# Substitutions in a minibinder against cobalamin adenosyltransferase

The target, a bacterial cobalamin adenosyltransferase: MRKTVTQHGIHWEAAHASARGAVKQAEALGIRINVAVCDAAGTPMAFLRMPGAPLHSITIAEDKAYTAAGFGLSTADWDQVVGGNQALRDGLSQRPRLVMLGGGLPVTAEGERIGGIGVSGGSEEEDERCGRAGLAAAGLE

The starting design, a minibinder of 63 residues: HLTDAQRMALFFEESAEATKGITDDAEIRREVERVARKYLEGAVDAQDRSNLMEAAIAVIKGR

The predicted pose of the binder on its target:
Amino acid sequence: MRKTVTQHGIHWEAAHASARGAVKQAEALGIRINVAVCDAAGTPMAFLRMPGAPLHSITIAEDKAYTAAGFGLSTADWDQVVGGNQALRDGLSQRPRLVMLGGGLPVTAEGERIGGIGVSGGSEEEDERCGRAGLAAAGLE
Amino acid sequence: HLTDAQRMALFFEESAEATKGITDDAEIRREVERVARKYLEGAVDAQDRSNLMEAAIAVIKGR
Repeated sequence: MRKTVTQHGIHWEAAHASARGAVKQAEALGIRINVAVCDAAGTPMAFLRMPGAPLHSITIAEDKAYTAAGFGLSTADWDQVVGGNQALRDGLSQRPRLVMLGGGLPVTAEGERIGGIGVSGGSEEEDERCGRAGLAAAGLE
Repeated sequence: HLTDAQRMALFFEESAEATKGITDDAEIRREVERVARKYLEGAVDAQDRSNLMEAAIAVIKGR
């Protein structure tokens, strides 16, 4: 019987660099964000809040990271999954911590899922741009 | 070729259809697992597949 598995998770140095890179992009865009990074198990690894970022965006950023890490799908791409199926959208919206708003991205290194990043505070498009810039700053995808 | 998002959409759609009229938890779980093997096995890792199955079961039981 196999008793263990090996899984790689994002290191806190890379998580911090990703979060900082997202903040730098938010500064360039003139918006105020919360950014959260978690590992592949959904455990918090880094969090940064810009002064003035919306209070309610704190947990939204955390849940975007959690959702992206947990399903391996950007939170924006859930539109393709649910499509026009309102019953499915309504049912999924009842799931705790499942966020279908853009700004959450899975984090991958060498083909393996190592975590997720979530950004909230701007538009969905702006939040996603900040997340992508954060990953790029850490040399991640 | 189907993208992962398209496979997930088909998984949710067929899971809902295959479980119509079924209220037994074990039977729902068996049907959702069958549909998951059809659309997600080989395309999505085991952890992602488990999370998608739990989401589908929760949606089905709440309808």

The site is a largely nonpolar, mostly helical surface of the target that includes Phe71, Leu73, Trp78, Val81, Leu88, Gly91 and Leu92, along with the polar Gln80, Arg95 and Arg113. The binder meets it with two helices. Helix 1 presents Ala5, Met8, Ala9 and Phe12, and helix 3 presents Asp48, Asn51, Leu52, Ala58 and Val59.

Every structure and every change in binding described here is computed, not measured. Each round alters the parent, meaning the best design so far, and is judged against it.

Round 1. Alanine 16 of the binder changes to methionine. In the parent this helix 1 alanine makes no lasting contact with the target. The predicted effect is positive, and the variant becomes the parent. Met16 only grazes the target's Ala87. A longer, flexible side chain may cover a little nonpolar surface that a methyl group cannot reach, though so light a contact is an incomplete explanation.

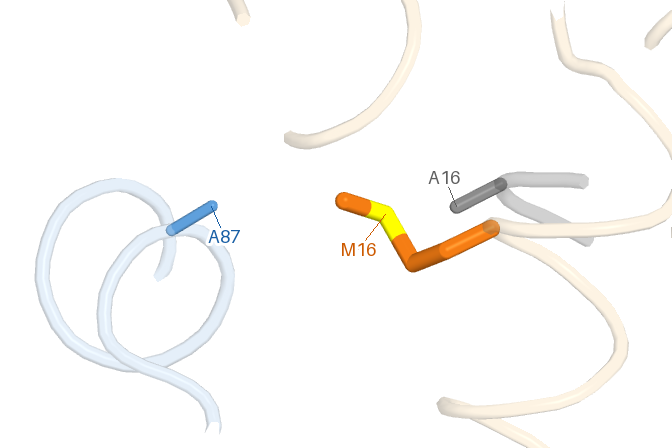
Alanine 16 to methionine beside target Ala87, with the old side chain in gray, the new one in orange and the target residue in blue. Here and below, any dashes link polar atoms that lie close in one sampled model; the text goes by what most predictions agree on, which may be fewer bonds.

Round 2. Two substitutions come together, methionine 8 to isoleucine and valine 59 to lysine. Met8, on helix 1, rests against target Leu73 and Val81, while Val59, on helix 3, lies on target Gly91 and Leu92. The predicted effect is strongly negative, and the parent stays. The variant cannot be placed reliably on the target, so its contacts are unknown. Burying a charged lysine in a nonpolar patch is a plausible cost, but it cannot be separated from the change at position 8.

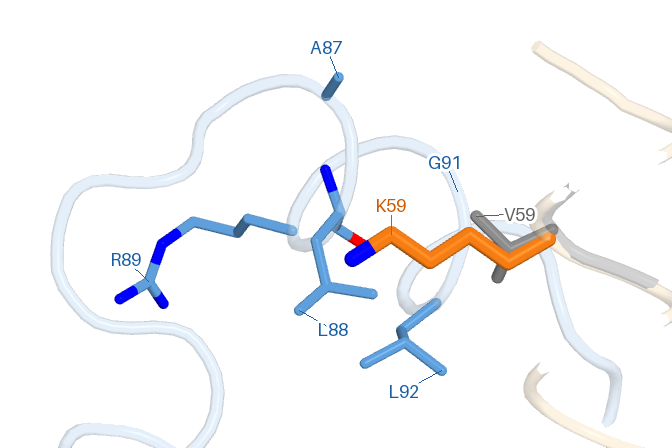
Valine 59 to lysine, laid onto the parent's pose, with target Ala87, Leu88, Arg89, Gly91 and Leu92.

Round 3. The substitution is alanine 5 to tyrosine, at a point early in helix 1 that touches target Gln80. A large negative effect is predicted, and the alanine is kept. No dependable model of the complex emerges. Alanine lets a helix approach its partner closely, and there may be too little room here for an aromatic ring.

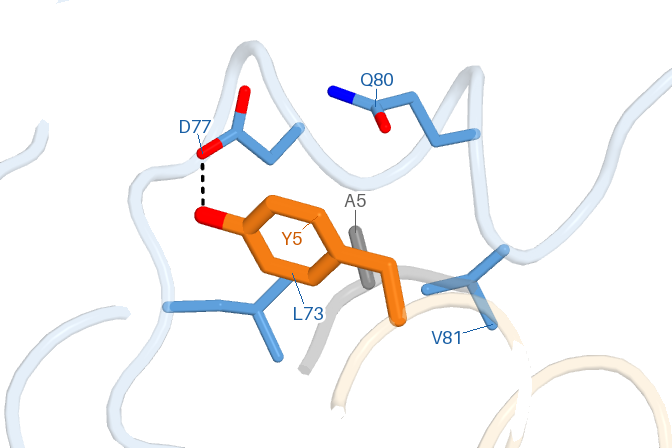
Alanine 5 to tyrosine among target Leu73, Asp77, Gln80 and Val81.

Round 4. Valine 59, which sits against target Gly91 and Leu92, changes to methionine. The predicted effect is sharply negative, with no well-defined bound arrangement, and the parent is unchanged. Methionine is uncharged and nonpolar, so hydrophobic character alone does not satisfy this position. Since glycine has no side chain, a residue facing Gly91 lies near the target's backbone, where compact valine probably fits better than a longer chain.

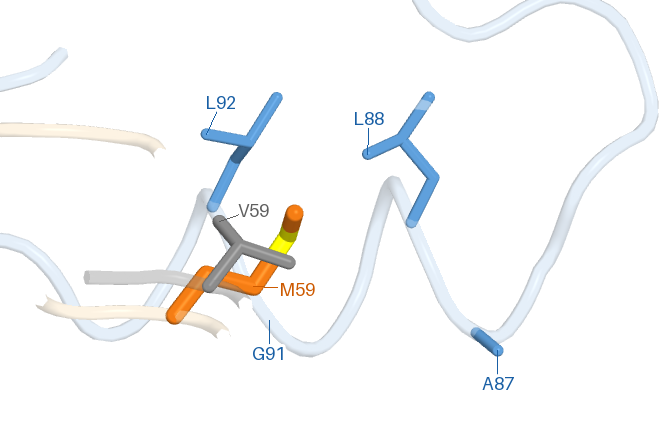
Valine 59 to methionine opposite target Ala87, Leu88, Gly91 and Leu92.

Round 5. On helix 3, asparagine 51 changes to leucine. The asparagine forms a hydrogen bond to the backbone of target Gly70 and leans on Phe71. The effect is predicted to be strongly negative, so Asn51 remains. The variant's position on the target is uncertain. Leucine is similar in size and shape to asparagine, but its side chain cannot form hydrogen bonds, which suggests that the link to Gly70 helps locate this helix.

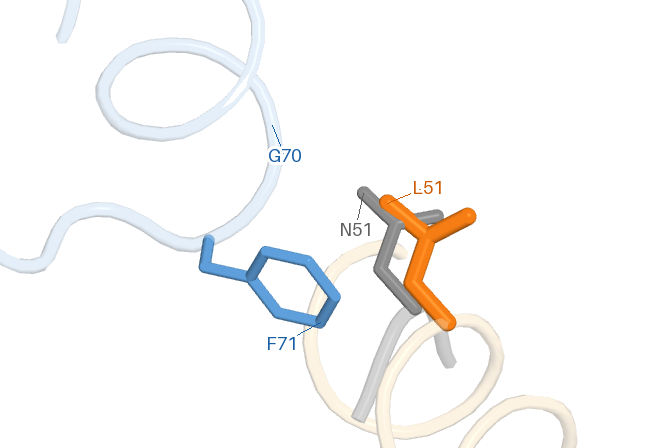
Asparagine 51 to leucine next to target Gly70 and Phe71.

Round 6. This round pairs phenylalanine 12 to isoleucine with valine 59 to leucine. Phe12 reaches from helix 1 into a cluster of target Trp78, Val81, Leu88 and Leu92, and Val59 meets target Gly91 and Leu92. Together they have a large negative predicted effect, and neither is retained. No trustworthy complex is obtained. Both substitutions keep nonpolar character while altering shape, so a poorer fit is the likely cause, though either or both could be responsible.

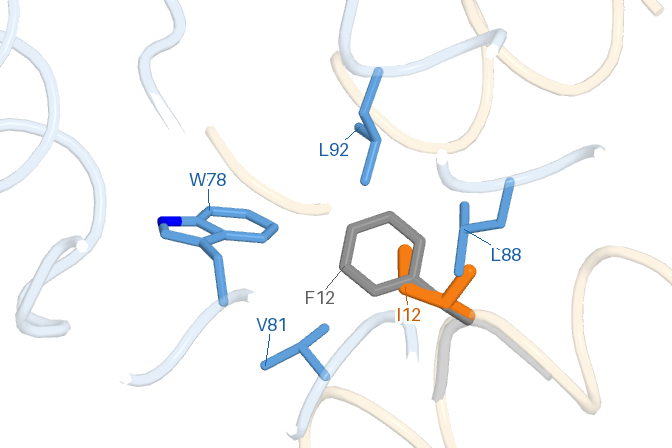
Phenylalanine 12 to isoleucine, superimposed on the parent's pose, with target Trp78, Val81, Leu88 and Leu92.

Round 7. Glutamine 6, a helix 1 residue that just brushes target Gln80, changes to threonine. The predicted effect is strongly negative, and the parent stands. The binder no longer has a settled placement, a result that the faint original contact does not explain. One possibility lies within the binder itself: threonine branches at its β carbon, next to the backbone, and suits a helix less well than glutamine.

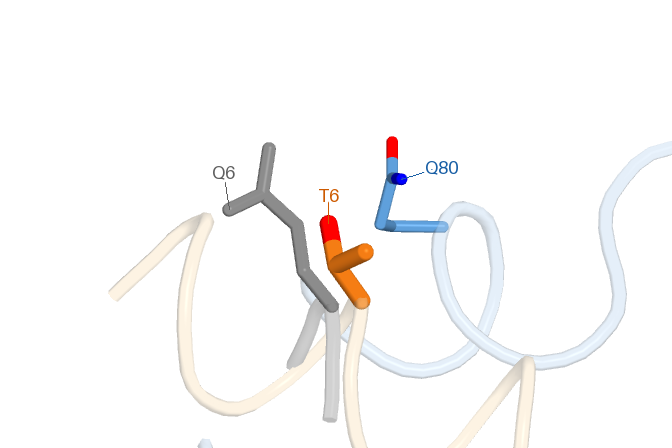
Glutamine 6 to threonine near target Gln80.

Round 8. Phenylalanine 12 changes to tyrosine, adding a hydroxyl to the ring that contacts target Trp78, Val81, Leu88 and Leu92. The prediction is a large negative effect, and Phe12 is kept. There is no reliable bound structure to inspect, but the parent suggests a reason. A hydroxyl entering this nonpolar cluster would need extra room and would have to shed water with little prospect of a hydrogen bond in return.

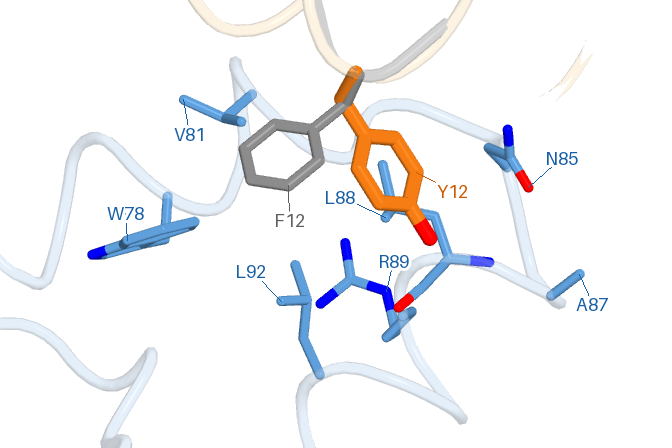
Phenylalanine 12 to tyrosine, laid onto the parent's pose, with target residues including Trp78, Val81, Leu88 and Leu92.

Round 9. The substitution is alanine 55 to tryptophan, where helix 3 lies against target Phe71. Its predicted effect is heavily negative, and it is dropped. The way this variant would sit on the target is unresolved. Tryptophan has the largest side chain of all, and it probably cannot enter the space held by a methyl group without pushing the two surfaces apart.

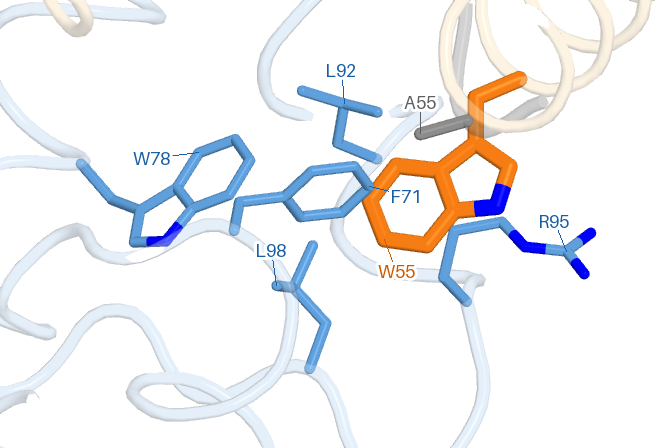
Alanine 55 to tryptophan with target Phe71, Trp78, Leu92, Arg95 and Leu98.

Round 10. Alanine 9 changes to lysine and alanine 55 to threonine. The first alanine, on helix 1, touches target Val81, and the second touches target Phe71. For the pair the predicted effect is positive, and both pass into the parent. Lys9 and Thr55 keep those same partners, and the binder's Met16 now settles against target Ala87. Lysine can lay its hydrocarbon stem on a valine while leaving its charge in water, and threonine may add a tolerable amount of bulk beside Phe71. The gain cannot be assigned to either alone.

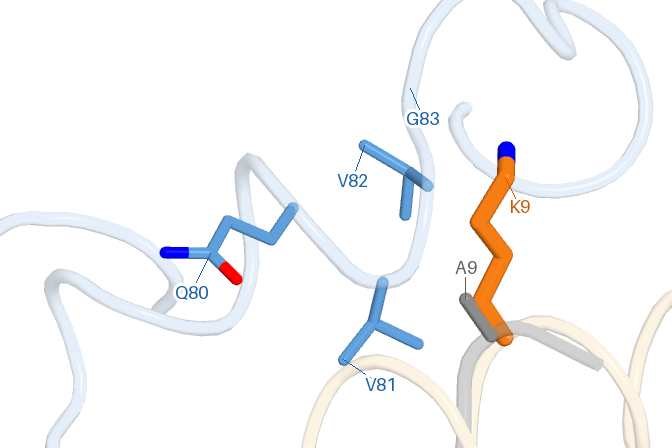
Alanine 9 to lysine beside target Gln80, Val81, Val82 and Gly83.

Round 11. Glutamine 47 of helix 3, which forms a hydrogen bond to target Gln7, changes to alanine. The predicted effect is about neutral, and the parent keeps its glutamine. Ala47 has no persistent contact with the target, so the bond appears to be worth little. This is common for exposed polar groups, which can bond to water about as well as to each other.

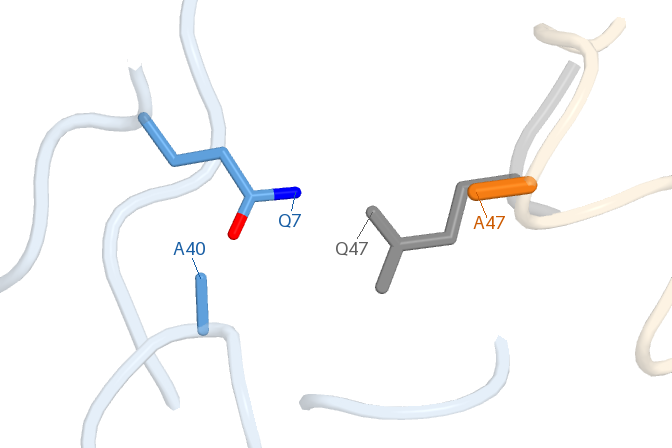
Glutamine 47 to alanine with target Gln7 and Ala40.

Round 12. Methionine 8 changes to tyrosine at the helix 1 position that meets target Leu73 and Val81. A positive effect is predicted, and Tyr8 is carried forward. The tyrosine preserves both contacts and adds a hydrogen bond to the backbone of target Phe71. Its ring seems to take over the nonpolar role of methionine while placing the hydroxyl within reach of a partner, something the surroundings of position 12 probably do not offer.

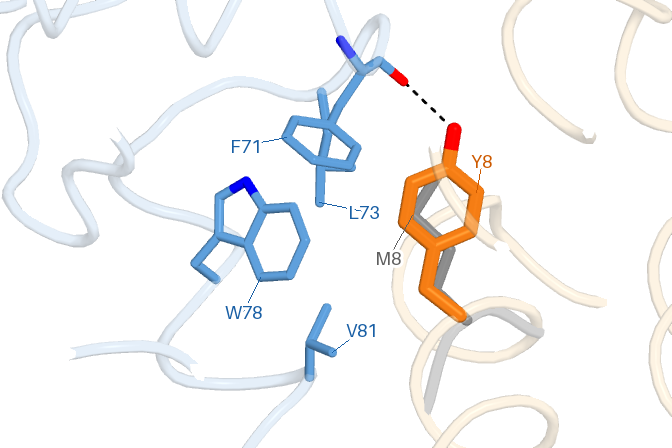
Methionine 8 to tyrosine among target Phe71, Leu73, Trp78 and Val81.

Round 13. Helix 1 takes two substitutions, aspartate 4 to lysine and tyrosine 8 to isoleucine. Asp4 lightly touches target Gly72 and Leu73, while Tyr8 bonds to the backbone of target Phe71 and contacts Leu73 and Val81. The predicted effect is negative, leaving the parent in place. Ile8 keeps the nonpolar contacts but loses the hydrogen bond. Lys4 gains a bond to the Gly72 backbone, yet brings its positive charge close to target Arg113, and the binder's Ala5 parts from target Gln80. Charge repulsion and the missing tyrosine bond may both contribute.

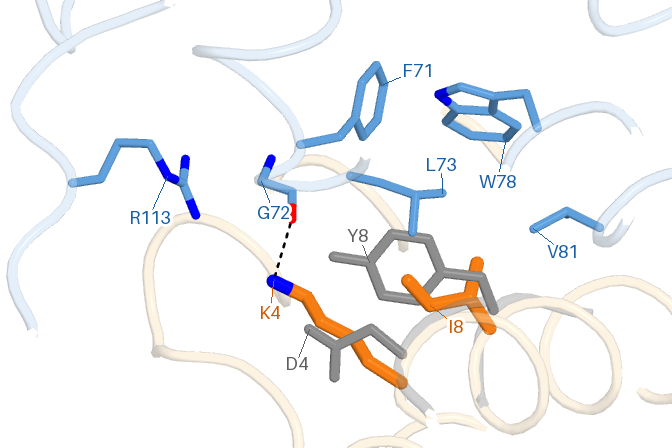
Tyrosine 8 to isoleucine and aspartate 4 to lysine, with target Phe71, Gly72, Leu73, Trp78, Val81 and Arg113.

Round 14. Lysine 9, lying along target Val81, changes to valine. The predicted effect is large and negative, and the lysine stays. Val9 still touches Val81, although the contact between binder Ala5 and target Gln80 disappears. These differences hardly account for the size of the effect. Alanine and lysine are both accepted here and both favor helices, so a β-branched valine may disturb helix 1 or its seating on the target.

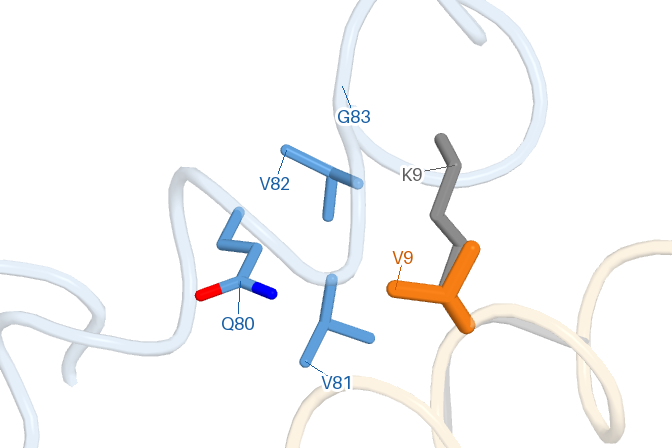
Lysine 9 to valine next to target Gln80, Val81, Val82 and Gly83.

Round 15. The substitution is alanine 58 to glycine, removing a helix 3 methyl group that rests on target Arg95. Essentially no change is predicted, and the parent retains Ala58. Gly58 makes only glancing contact with the arginine, which suggests that the methyl group contributes little to the interface.

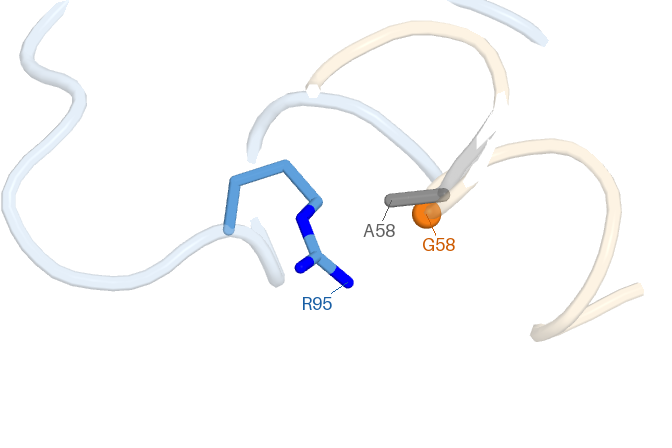
Alanine 58 to glycine beside target Arg95.

Round 16. Aspartate 48 of helix 3, which forms a salt bridge with target Arg113, changes to valine. The predicted effect is positive, and this variant becomes the parent. Val48 fits against both Phe71 and Arg113 of the target, while Asp45, in a binder loop, takes up a salt bridge with the arginine. The hydrogen bond from binder Gln47 to target Gln7 is lost. The likely benefit is added nonpolar contact with the charge pairing preserved, at the price of a bond that seems dispensable in round 11.

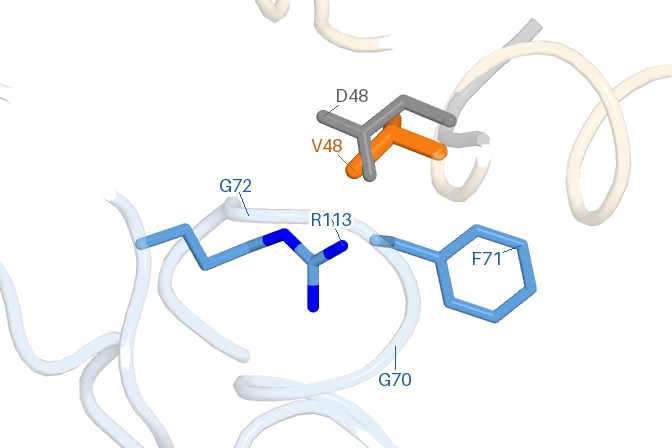
Aspartate 48 to valine with target Gly70, Phe71, Gly72 and Arg113.

Round 17. Lysine 9 to valine is combined with valine 59 to phenylalanine. In the parent, Lys9 contacts target Val81, and Val59 contacts target Gly91 and Leu92. The combination has a strongly negative predicted effect and is not adopted. Val9 remains on Val81. Phe59 touches target Ala87, Leu88 and Gly91 but not Leu92, and the binder's Met16 loses its contact with Ala87, perhaps displaced by the ring. Because Val9 is already strongly unfavorable on its own in round 14, the phenylalanine's share is unknown.

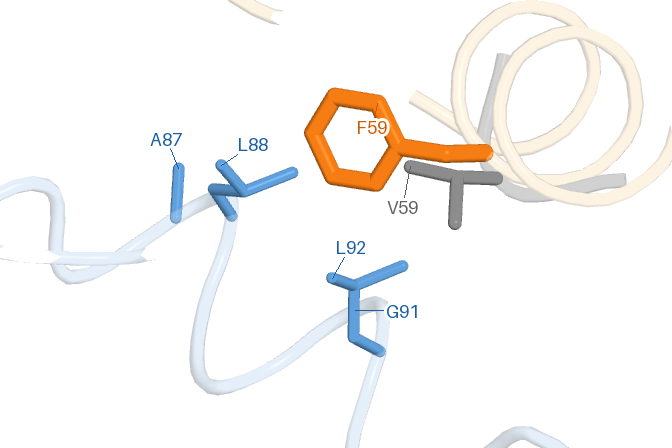
Valine 59 to phenylalanine opposite target Ala87, Leu88, Gly91 and Leu92.

The best design overall is the parent established in round 16: HLTDAQRYKLFFEESMEATKGITDDAEIRREVERVARKYLEGAVDAQVRSNLMETAIAVIKGR

It carries methionine 8 to tyrosine, alanine 9 to lysine, alanine 16 to methionine, aspartate 48 to valine and alanine 55 to threonine. Relative to the starting design, their combined predicted effect is strongly positive, and the interface is modelled with confidence.

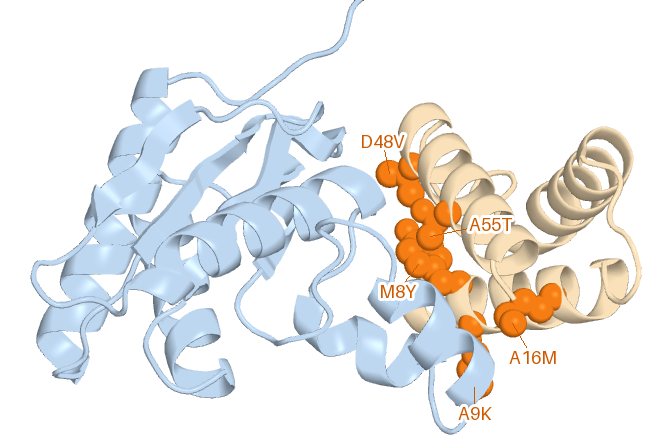
The whole final complex, with the target in pale blue, the binder in pale orange and the side chains that differ from the start as orange spheres.

Against this target, the predictions favor closely fitted nonpolar side chains supported by hydrogen bonds to the target's backbone. On binder helix 1, that means phenylalanine at position 12 for the target's Trp78, Val81, Leu88 and Leu92, and tyrosine at 8 to cover Leu73 and Val81 while bonding to the Phe71 backbone. Around these, the preference is for a small residue at 5, a helix-favoring one such as lysine at 9, and methionine at 16 reaching target Ala87 and Leu88.

On helix 3, they favor asparagine at 51 for the backbone of target Gly70 and compact valine at 59 against Gly91 and Leu92. The binder's Val48, Leu52 and Thr55 gather around target Phe71, while its loop residue Asp45 pairs with target Arg113. The side chains at binder positions 47 and 58 appear to matter little.

The predictions disfavor large rings at binder positions 5 and 55, a hydroxyl on the ring at 12, leucine at 51, and β-branched threonine at 6 or valine at 9. Every variant with a larger side chain at 59 fares much worse, although only methionine is tested alone. A positive charge at 4, near target Arg113, also warrants caution, on the weaker evidence of a paired substitution.